Scientist: The target is a glutaredoxin family protein from Exiguobacterium, with this sequence: MKITVYTSENCTFCKLQKEFMLEKGLNYTNVNIYESKEKFDAFKSEDGIGTPLTIVEKDNGEKVKIHGFNLLEIEKQLQLSDNN

The starting nanobody, numbered sequentially along its chain, is: EVQLQASGGGLVQAGGSLRLSCAASGRTFGLVGMAWFRQAPGKEREFVTAIFSNGKYTSYTDSVKGRFTISRDNAKNTVYLEMNSLKPEDTAVYYCATMYSGFDGRYYRPEEYEYWGQGTQVTVSS

Here is the predicted structure of the unmutated complex.
Amino acid sequence: MKITVYTSENCTFCKLQKEFMLEKGLNYTNVNIYESKEKFDAFKSEDGIGTPLTIVEKDNGEKVKIHGFNLLEIEKQLQLSDNN
Amino acid sequence: EVQLQASGGGLVQAGGSLRLSCAASGRTFGLVGMAWFRQAPGKEREFVTAIFSNGKYTSYTDSVKGRFTISRDNAKNTVYLEMNSLKPEDTAVYYCATMYSGFDGRYYRPEEYEYWGQGTQVTVSS
């Protein structure tokens, strides 16, 4: 399972997302969408409309997009192996 | 679905205090935070304050900093707004609002909030 979080500077919900991920000991790749054109284009290619945007790529090839800071959806998607 | 019930408004003299409450019921798991907005007659609804992540983050509009304090009681799913040193310009209907997801710093924008309480009137006489 691979987790990517698209973020931006001065983003309150990105800060909350990072704190949540750290508290849970979750590994993820942080992509600041304003660091380069390539990073911004990658964000838009994932249908980015705001930050944070969380991309979960599961080992079975399934890809889930979590738009915004959403505790319910994050816990649901990150606990699938525990709930199954 | 979440339901919000705001209460605690009233008439108070300038320099006085009030405590507002916003009780959440229904599906409260997954809410990212709670905000207070206010709307004076003839004006647009404006951001007052918000509390997120079980109280780890709070934000206040400049005009209320040092006078208003937001807090929450997670066991009761209730958010409180302690308003001190009230001024006539604080006169408004106060609304609480919440959402299951949030973006960037857009928590100042009422259109980012999915669920709203009915509001409670605060009137500050000079």

Colleague: All structures and binding outcomes here are predicted from models of the two proteins together, not measured.

Scientist: The first design changes the binder's serine 101 to asparagine and glutamate 114 to aspartate, both in CDR3. Ser101 rests against the target's Asn70, while Glu114 has no lasting contact. What happens?

Colleague: The modelled interface improves, and both changes are kept. Asn101 hydrogen-bonds to the target backbone at His67 and Phe69 and lies against Gly68 and Asn70, while Asp114 makes no steady contact. Elsewhere, binder Asn54 gains contacts with target Leu16 and Glu19, binder Asp104 bonds to target Ser8, and binder Lys56 loses its salt bridge to target Glu23. The new backbone bonds may help, but the two changes cannot be separated.

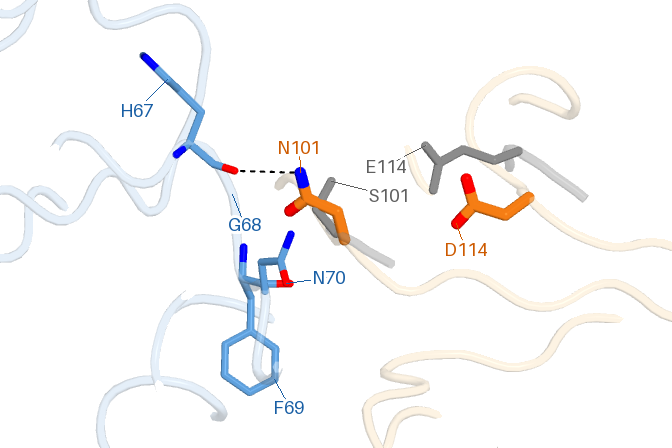
Serine 101 to asparagine and glutamate 114 to aspartate, with old side chains gray, new ones orange, and target His67, Gly68, Phe69 and Asn70 blue. These views use one predicted model apiece and draw its polar contacts as dashes; some don't hold up in repeat predictions, and the text doesn't count them.

Scientist: In CDR2, Phe52 sits against the target's Thr12, Phe13 and Leu16. What about phenylalanine 52 to glutamate?

Colleague: Predicted binding is much weaker, so Phe52 stays. No reliable binding arrangement emerges, probably because a charged group suits this largely hydrophobic helix surface poorly.

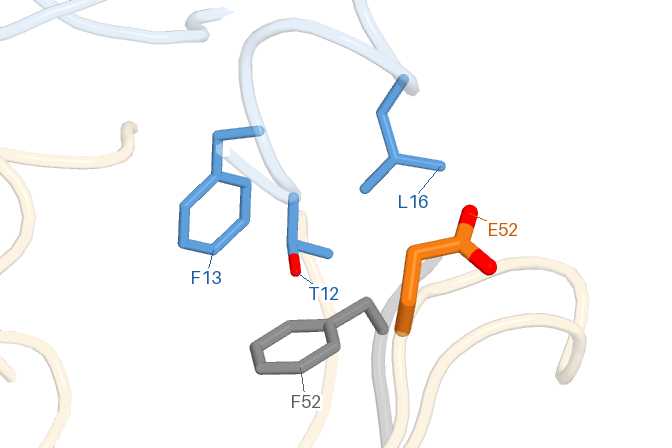
Phenylalanine 52 to glutamate, overlaid on the earlier pose beside target Thr12, Phe13 and Leu16.

Scientist: And glutamate 112 to aspartate, at a CDR3 position with no steady target contact?

Colleague: That comes out ahead in the prediction and becomes the best design so far. Asp112 has no steady contact either, and binder Tyr107 eases off target Phe13, so the contacts don't explain the gain.

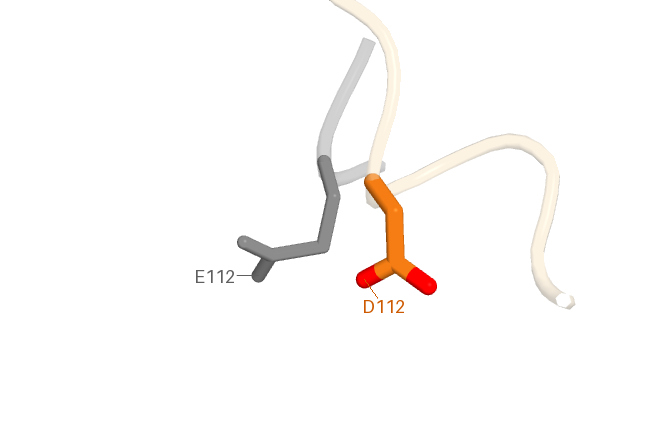
Glutamate 112 to aspartate, with no target residue near enough to draw.

Scientist: In CDR3, Gly102 shares a backbone hydrogen bond with target Phe69, and Arg106 bonds to the backbone of target Ile49. What if we change glycine 102 to isoleucine and arginine 106 to methionine?

Colleague: The predicted effect is strongly negative, and neither is kept. The binder cannot be placed with confidence. Isoleucine may crowd the close backbone approach, and methionine lacks arginine's hydrogen-bond donors, so either could be responsible.

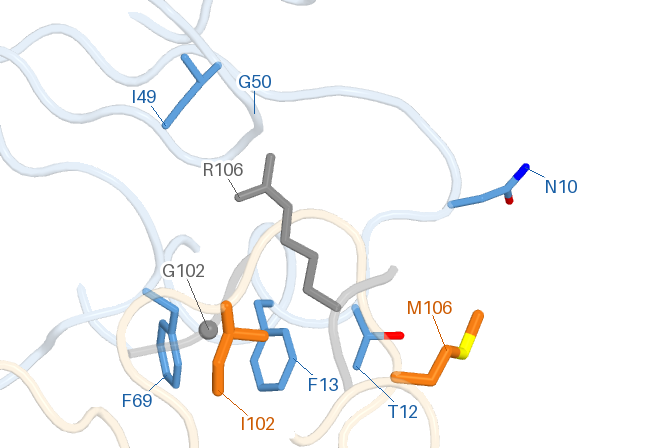
Glycine 102 to isoleucine and arginine 106 to methionine, with target residues including Ile49, Gly50 and Phe69.

Scientist: Phe103 in CDR3 covers the target's Ile49, Gly50, His67 and Gly68. How does phenylalanine 103 to leucine fare?

Colleague: It comes out behind in the prediction and is dropped. Leucine still meets the two glycines but loses Ile49 and His67, suggesting that spanning this patch takes a broad ring.

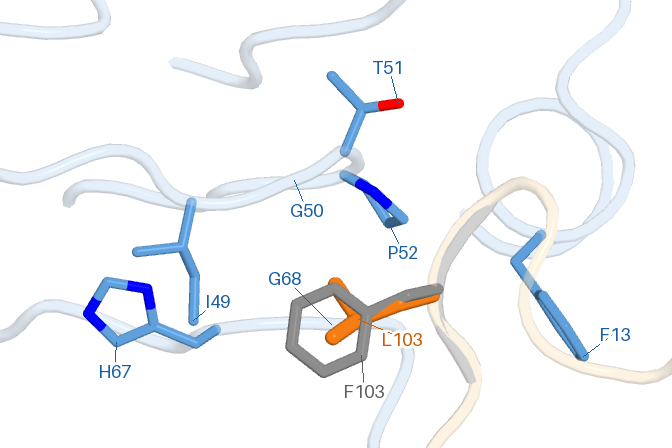
Phenylalanine 103 to leucine, among target residues including Ile49, Gly50, His67 and Gly68.

Scientist: Tyr107 in CDR3 now only grazes target Phe13. What does tyrosine 107 to arginine do?

Colleague: It is predicted to be very damaging, so tyrosine remains. The complex has no dependable arrangement. Such a faint contact doesn't explain that, though the ring might support the shape of CDR3.

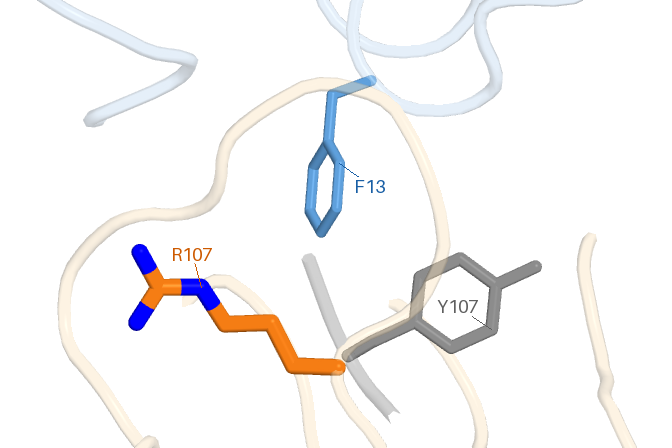
Tyrosine 107 to arginine, near target Phe13.

Scientist: In the same loop, Tyr100 leans on target Leu72. What about tyrosine 100 to leucine?

Colleague: That falls far behind the best design so far in the prediction. How it would bind is uncertain. Leucine is hydrophobic too, so tyrosine's reach or flat shape may be what matters.

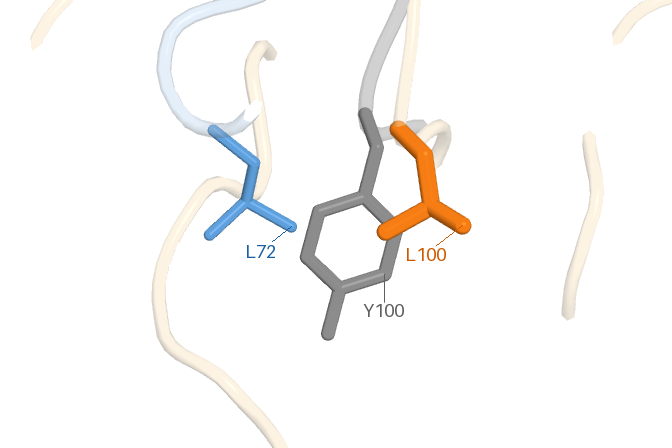
Tyrosine 100 to leucine, beside target Leu72.

Scientist: Suppose we change only arginine 106 to valine, where the binder bonds to the backbone of target Ile49?

Colleague: Predicted binding is far weaker, and Arg106 stays. No convincing pose appears. Like methionine, valine cannot donate a side-chain hydrogen bond, which suggests that this bond or arginine's charge is important.

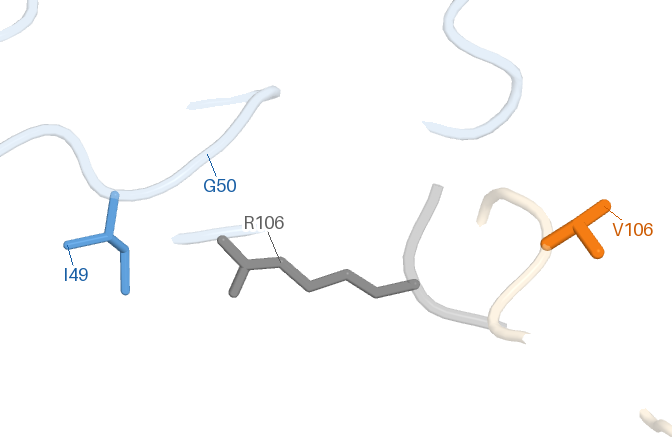
Arginine 106 to valine, overlaid on the earlier pose near target Ile49 and Gly50.

Scientist: Over in CDR1, Val32 touches the target's Phe13, Phe69 and Leu71. How about valine 32 to leucine?

Colleague: It is predicted to be tolerated, with no clear gain, so valine is retained. Leu32 keeps both phenylalanines but loses Leu71. Binder Tyr107 regains target Phe13, while some contacts with target Glu19 and Ile49 disappear. Either aliphatic side chain seems adequate for this hydrophobic patch.

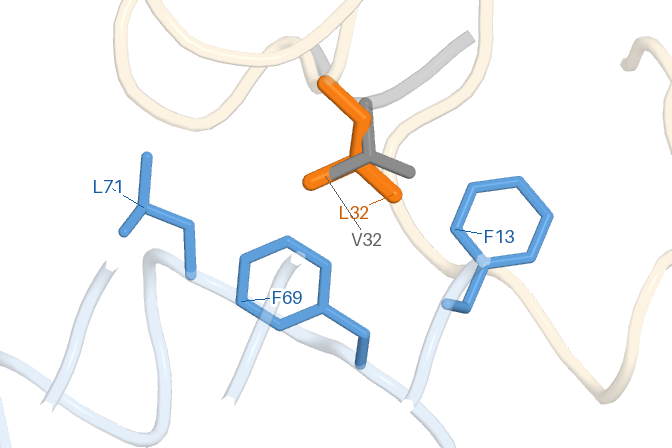
Valine 32 to leucine, with target Phe13, Phe69 and Leu71.

Scientist: Asp104 in CDR3 hydrogen-bonds to the target's Ser8, touches Cys11 and pairs backbones with Thr51. What follows from aspartate 104 to tyrosine?

Colleague: The modelled interface deteriorates sharply, and the change is discarded. Tyrosine keeps the Cys11 and Thr51 contacts and adds target Asn10, but loses the Ser8 bond. This polar spot probably favors a compact hydrogen-bond acceptor over a bulky ring.

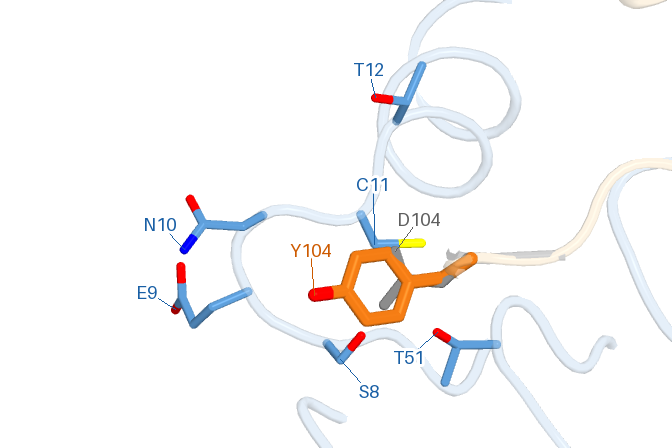
Aspartate 104 to tyrosine, with target residues including Ser8, Asn10, Cys11 and Thr51.

Scientist: Back at the binder's contact with target Leu72, what about tyrosine 100 to glycine?

Colleague: The predicted effect is heavily negative, so Tyr100 stays. The binder has no trustworthy placement. Glycine removes the ring, as leucine does, and may also make the loop too flexible.

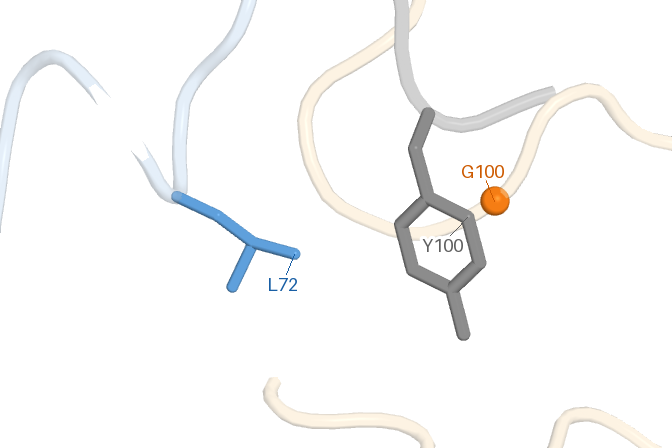
Tyrosine 100 to glycine, overlaid on the earlier pose beside target Leu72.

Scientist: The binder's Asn101 bonds to the target backbone at His67 and Phe69 and touches Gly68 and Asn70. What does asparagine 101 to leucine give?

Colleague: Much weaker predicted binding, so asparagine is kept. Leucine touches only Asn70, and binder Val32 loses target Leu71. Since the two side chains are similar in size, the amide's hydrogen bonds are the likely difference.

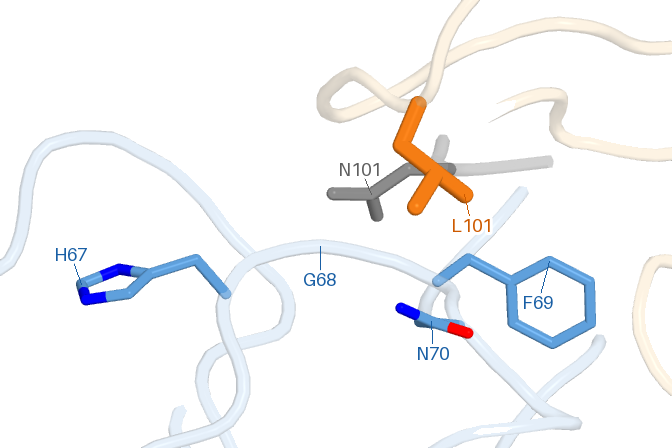
Asparagine 101 to leucine, against target His67, Gly68, Phe69 and Asn70.

Scientist: Ser53 in CDR2 lies against target Leu16. And serine 53 to lysine?

Colleague: The prediction is about level, leaving the best design so far unchanged. Lys53 touches target Leu71 instead, which also gains binder Phe29 and loses binder Val32. These exchanges seem to cancel out.

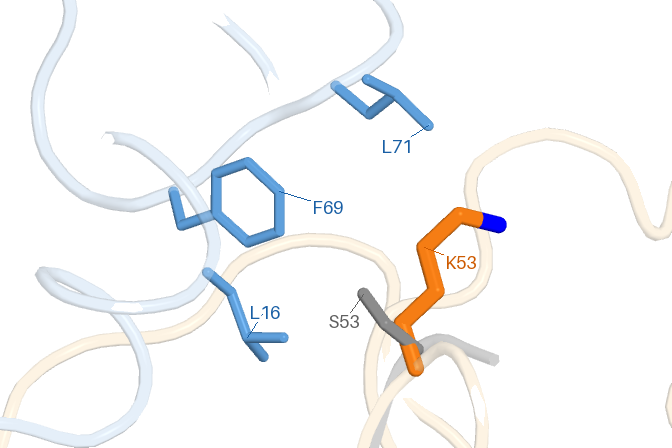
Serine 53 to lysine, near target Leu16, Phe69 and Leu71.

Scientist: What about phenylalanine 103 to asparagine, replacing the binder's ring over target Ile49, Gly50, His67 and Gly68?

Colleague: The modelled interface deteriorates greatly, so the ring stays. Asn103 only brushes the target's Phe13, Thr51, His67 and Gly68, and binder Lys56 loses a salt bridge to target Glu19. Together with leucine's milder loss, this suggests that both size and hydrophobicity count.

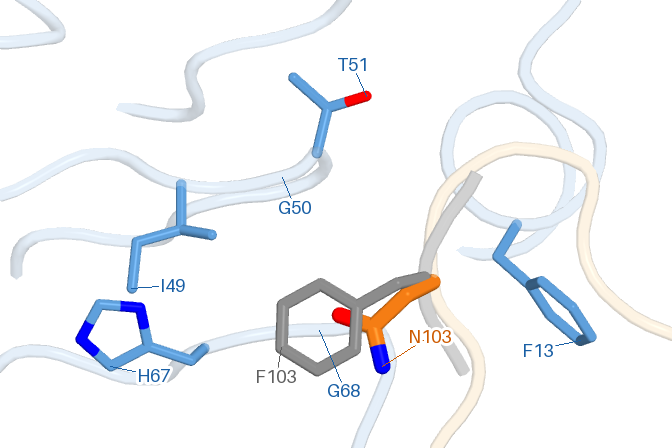
Phenylalanine 103 to asparagine, with target residues including Phe13, Thr51, His67 and Gly68.

Scientist: Gly33 in CDR1 has no persistent target contact. How does glycine 33 to leucine turn out?

Colleague: It is predicted to be advantageous and is carried forward. Leu33 reaches target Phe13, although binder Met99 loses that same contact and binder Asn101 no longer rests on target Gly68. Leucine probably fills spare space beside the aromatic ring.

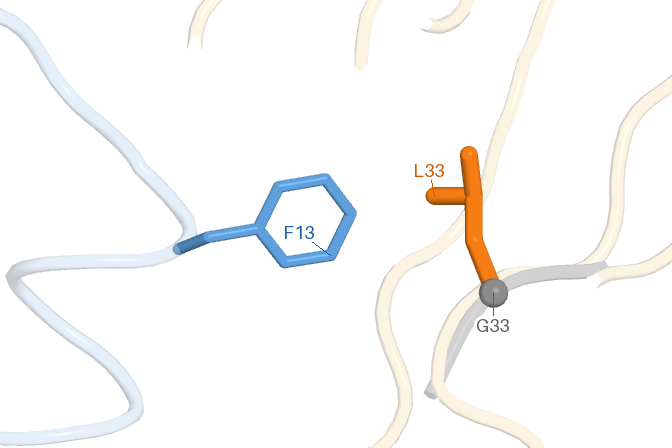
Glycine 33 to leucine, beside target Phe13.

Scientist: Tyr57 in CDR2 lies along the target's Thr12, Lys15, Leu16 and Glu19, and hydrogen-bonds to that glutamate. What about tyrosine 57 to glutamate?

Colleague: It comes out far behind in the prediction and is set aside. Glu57 makes only a salt bridge to Lys15. Binder Leu33 also loses target Phe13, and binder Asp104 loses target Ser8 and Cys11. One charge pair apparently cannot replace broad contact with the helix, and Glu19 may repel the new acid.

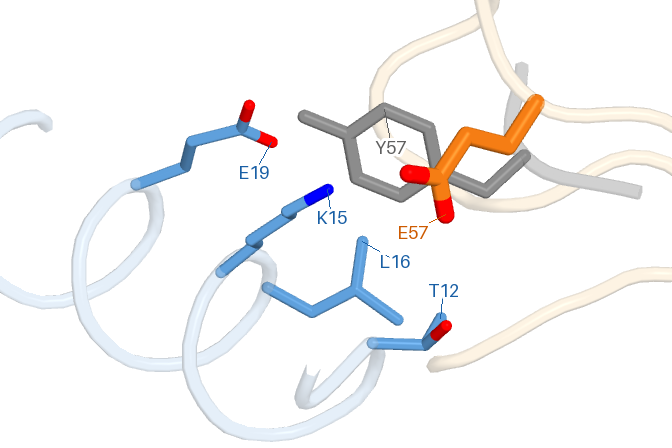
Tyrosine 57 to glutamate, with target Thr12, Lys15, Leu16 and Glu19.

Scientist: The binder's Leu33 touches target Phe13. What happens with leucine 33 to phenylalanine?

Colleague: Predicted binding is much weaker, so leucine remains. Phe33 still touches Phe13, so the contacts don't account for the drop. The ring may be too bulky or rigid for the space.

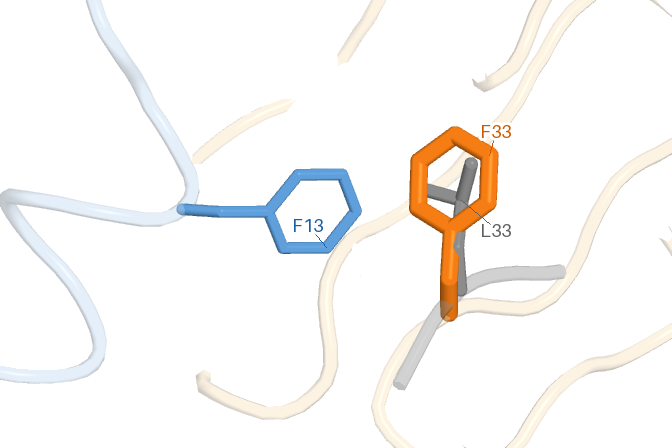
Leucine 33 to phenylalanine, next to target Phe13.

Scientist: And phenylalanine 52 to glutamine, where the binder meets target Thr12, Phe13 and Leu16?

Colleague: That is predicted to be severely damaging and is not adopted. The binding arrangement becomes uncertain. Neutral glutamine fares poorly just as glutamate does, pointing to loss of the hydrophobic ring more than to charge alone.

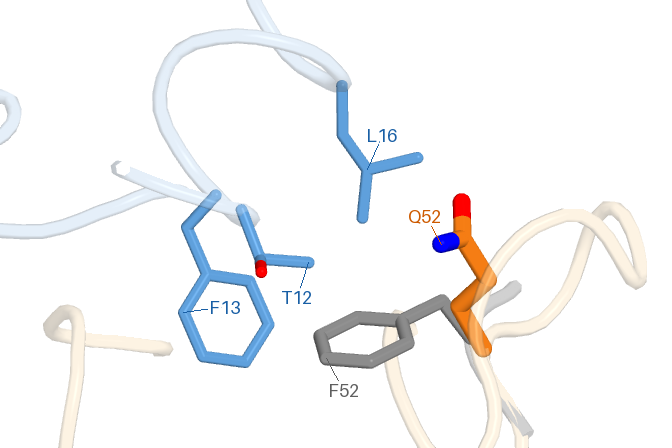
Phenylalanine 52 to glutamine, with target Thr12, Phe13 and Leu16.

Scientist: Which design is best overall?

Colleague: The one combining glycine 33 to leucine, serine 101 to asparagine, glutamate 112 to aspartate and glutamate 114 to aspartate. It comes out far ahead of the start in the prediction, with a confidently modelled interface. Its sequence is: EVQLQASGGGLVQAGGSLRLSCAASGRTFGLVLMAWFRQAPGKEREFVTAIFSNGKYTSYTDSVKGRFTISRDNAKNTVYLEMNSLKPEDTAVYYCATMYNGFDGRYYRPEDYDYWGQGTQVTVSS

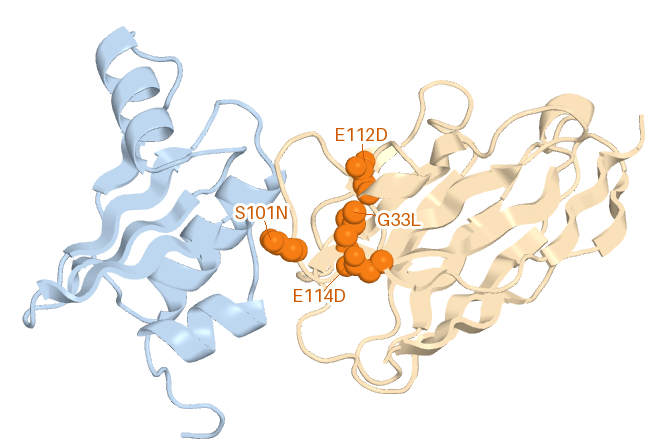
The whole final complex, with the target pale blue, the binder pale orange and side chains that differ from the start as orange spheres.

Scientist: So what does this target want from a binder?

Colleague: Along the target helix carrying Thr12, Phe13 and Leu16, the predictions favor aromatic rings at binder positions 52 and 57, leucine at 33, and valine or leucine at 32. Position 53 accepts serine or lysine.

In CDR3, they favor Tyr100 against target Leu72 and Phe103 across target Ile49, Gly50, His67 and Gly68. Around those rings, the binder's Asn101, Gly102, Asp104 and Arg106 hydrogen-bond to the target backbone, with Asp104 also reaching target Ser8. Binder Tyr107 and Asp112 are preferred despite little or no direct contact.

The predictions argue against trading these rings for smaller or charged side chains, replacing the hydrogen-bonding residues with hydrophobic ones, or enlarging position 33 to phenylalanine.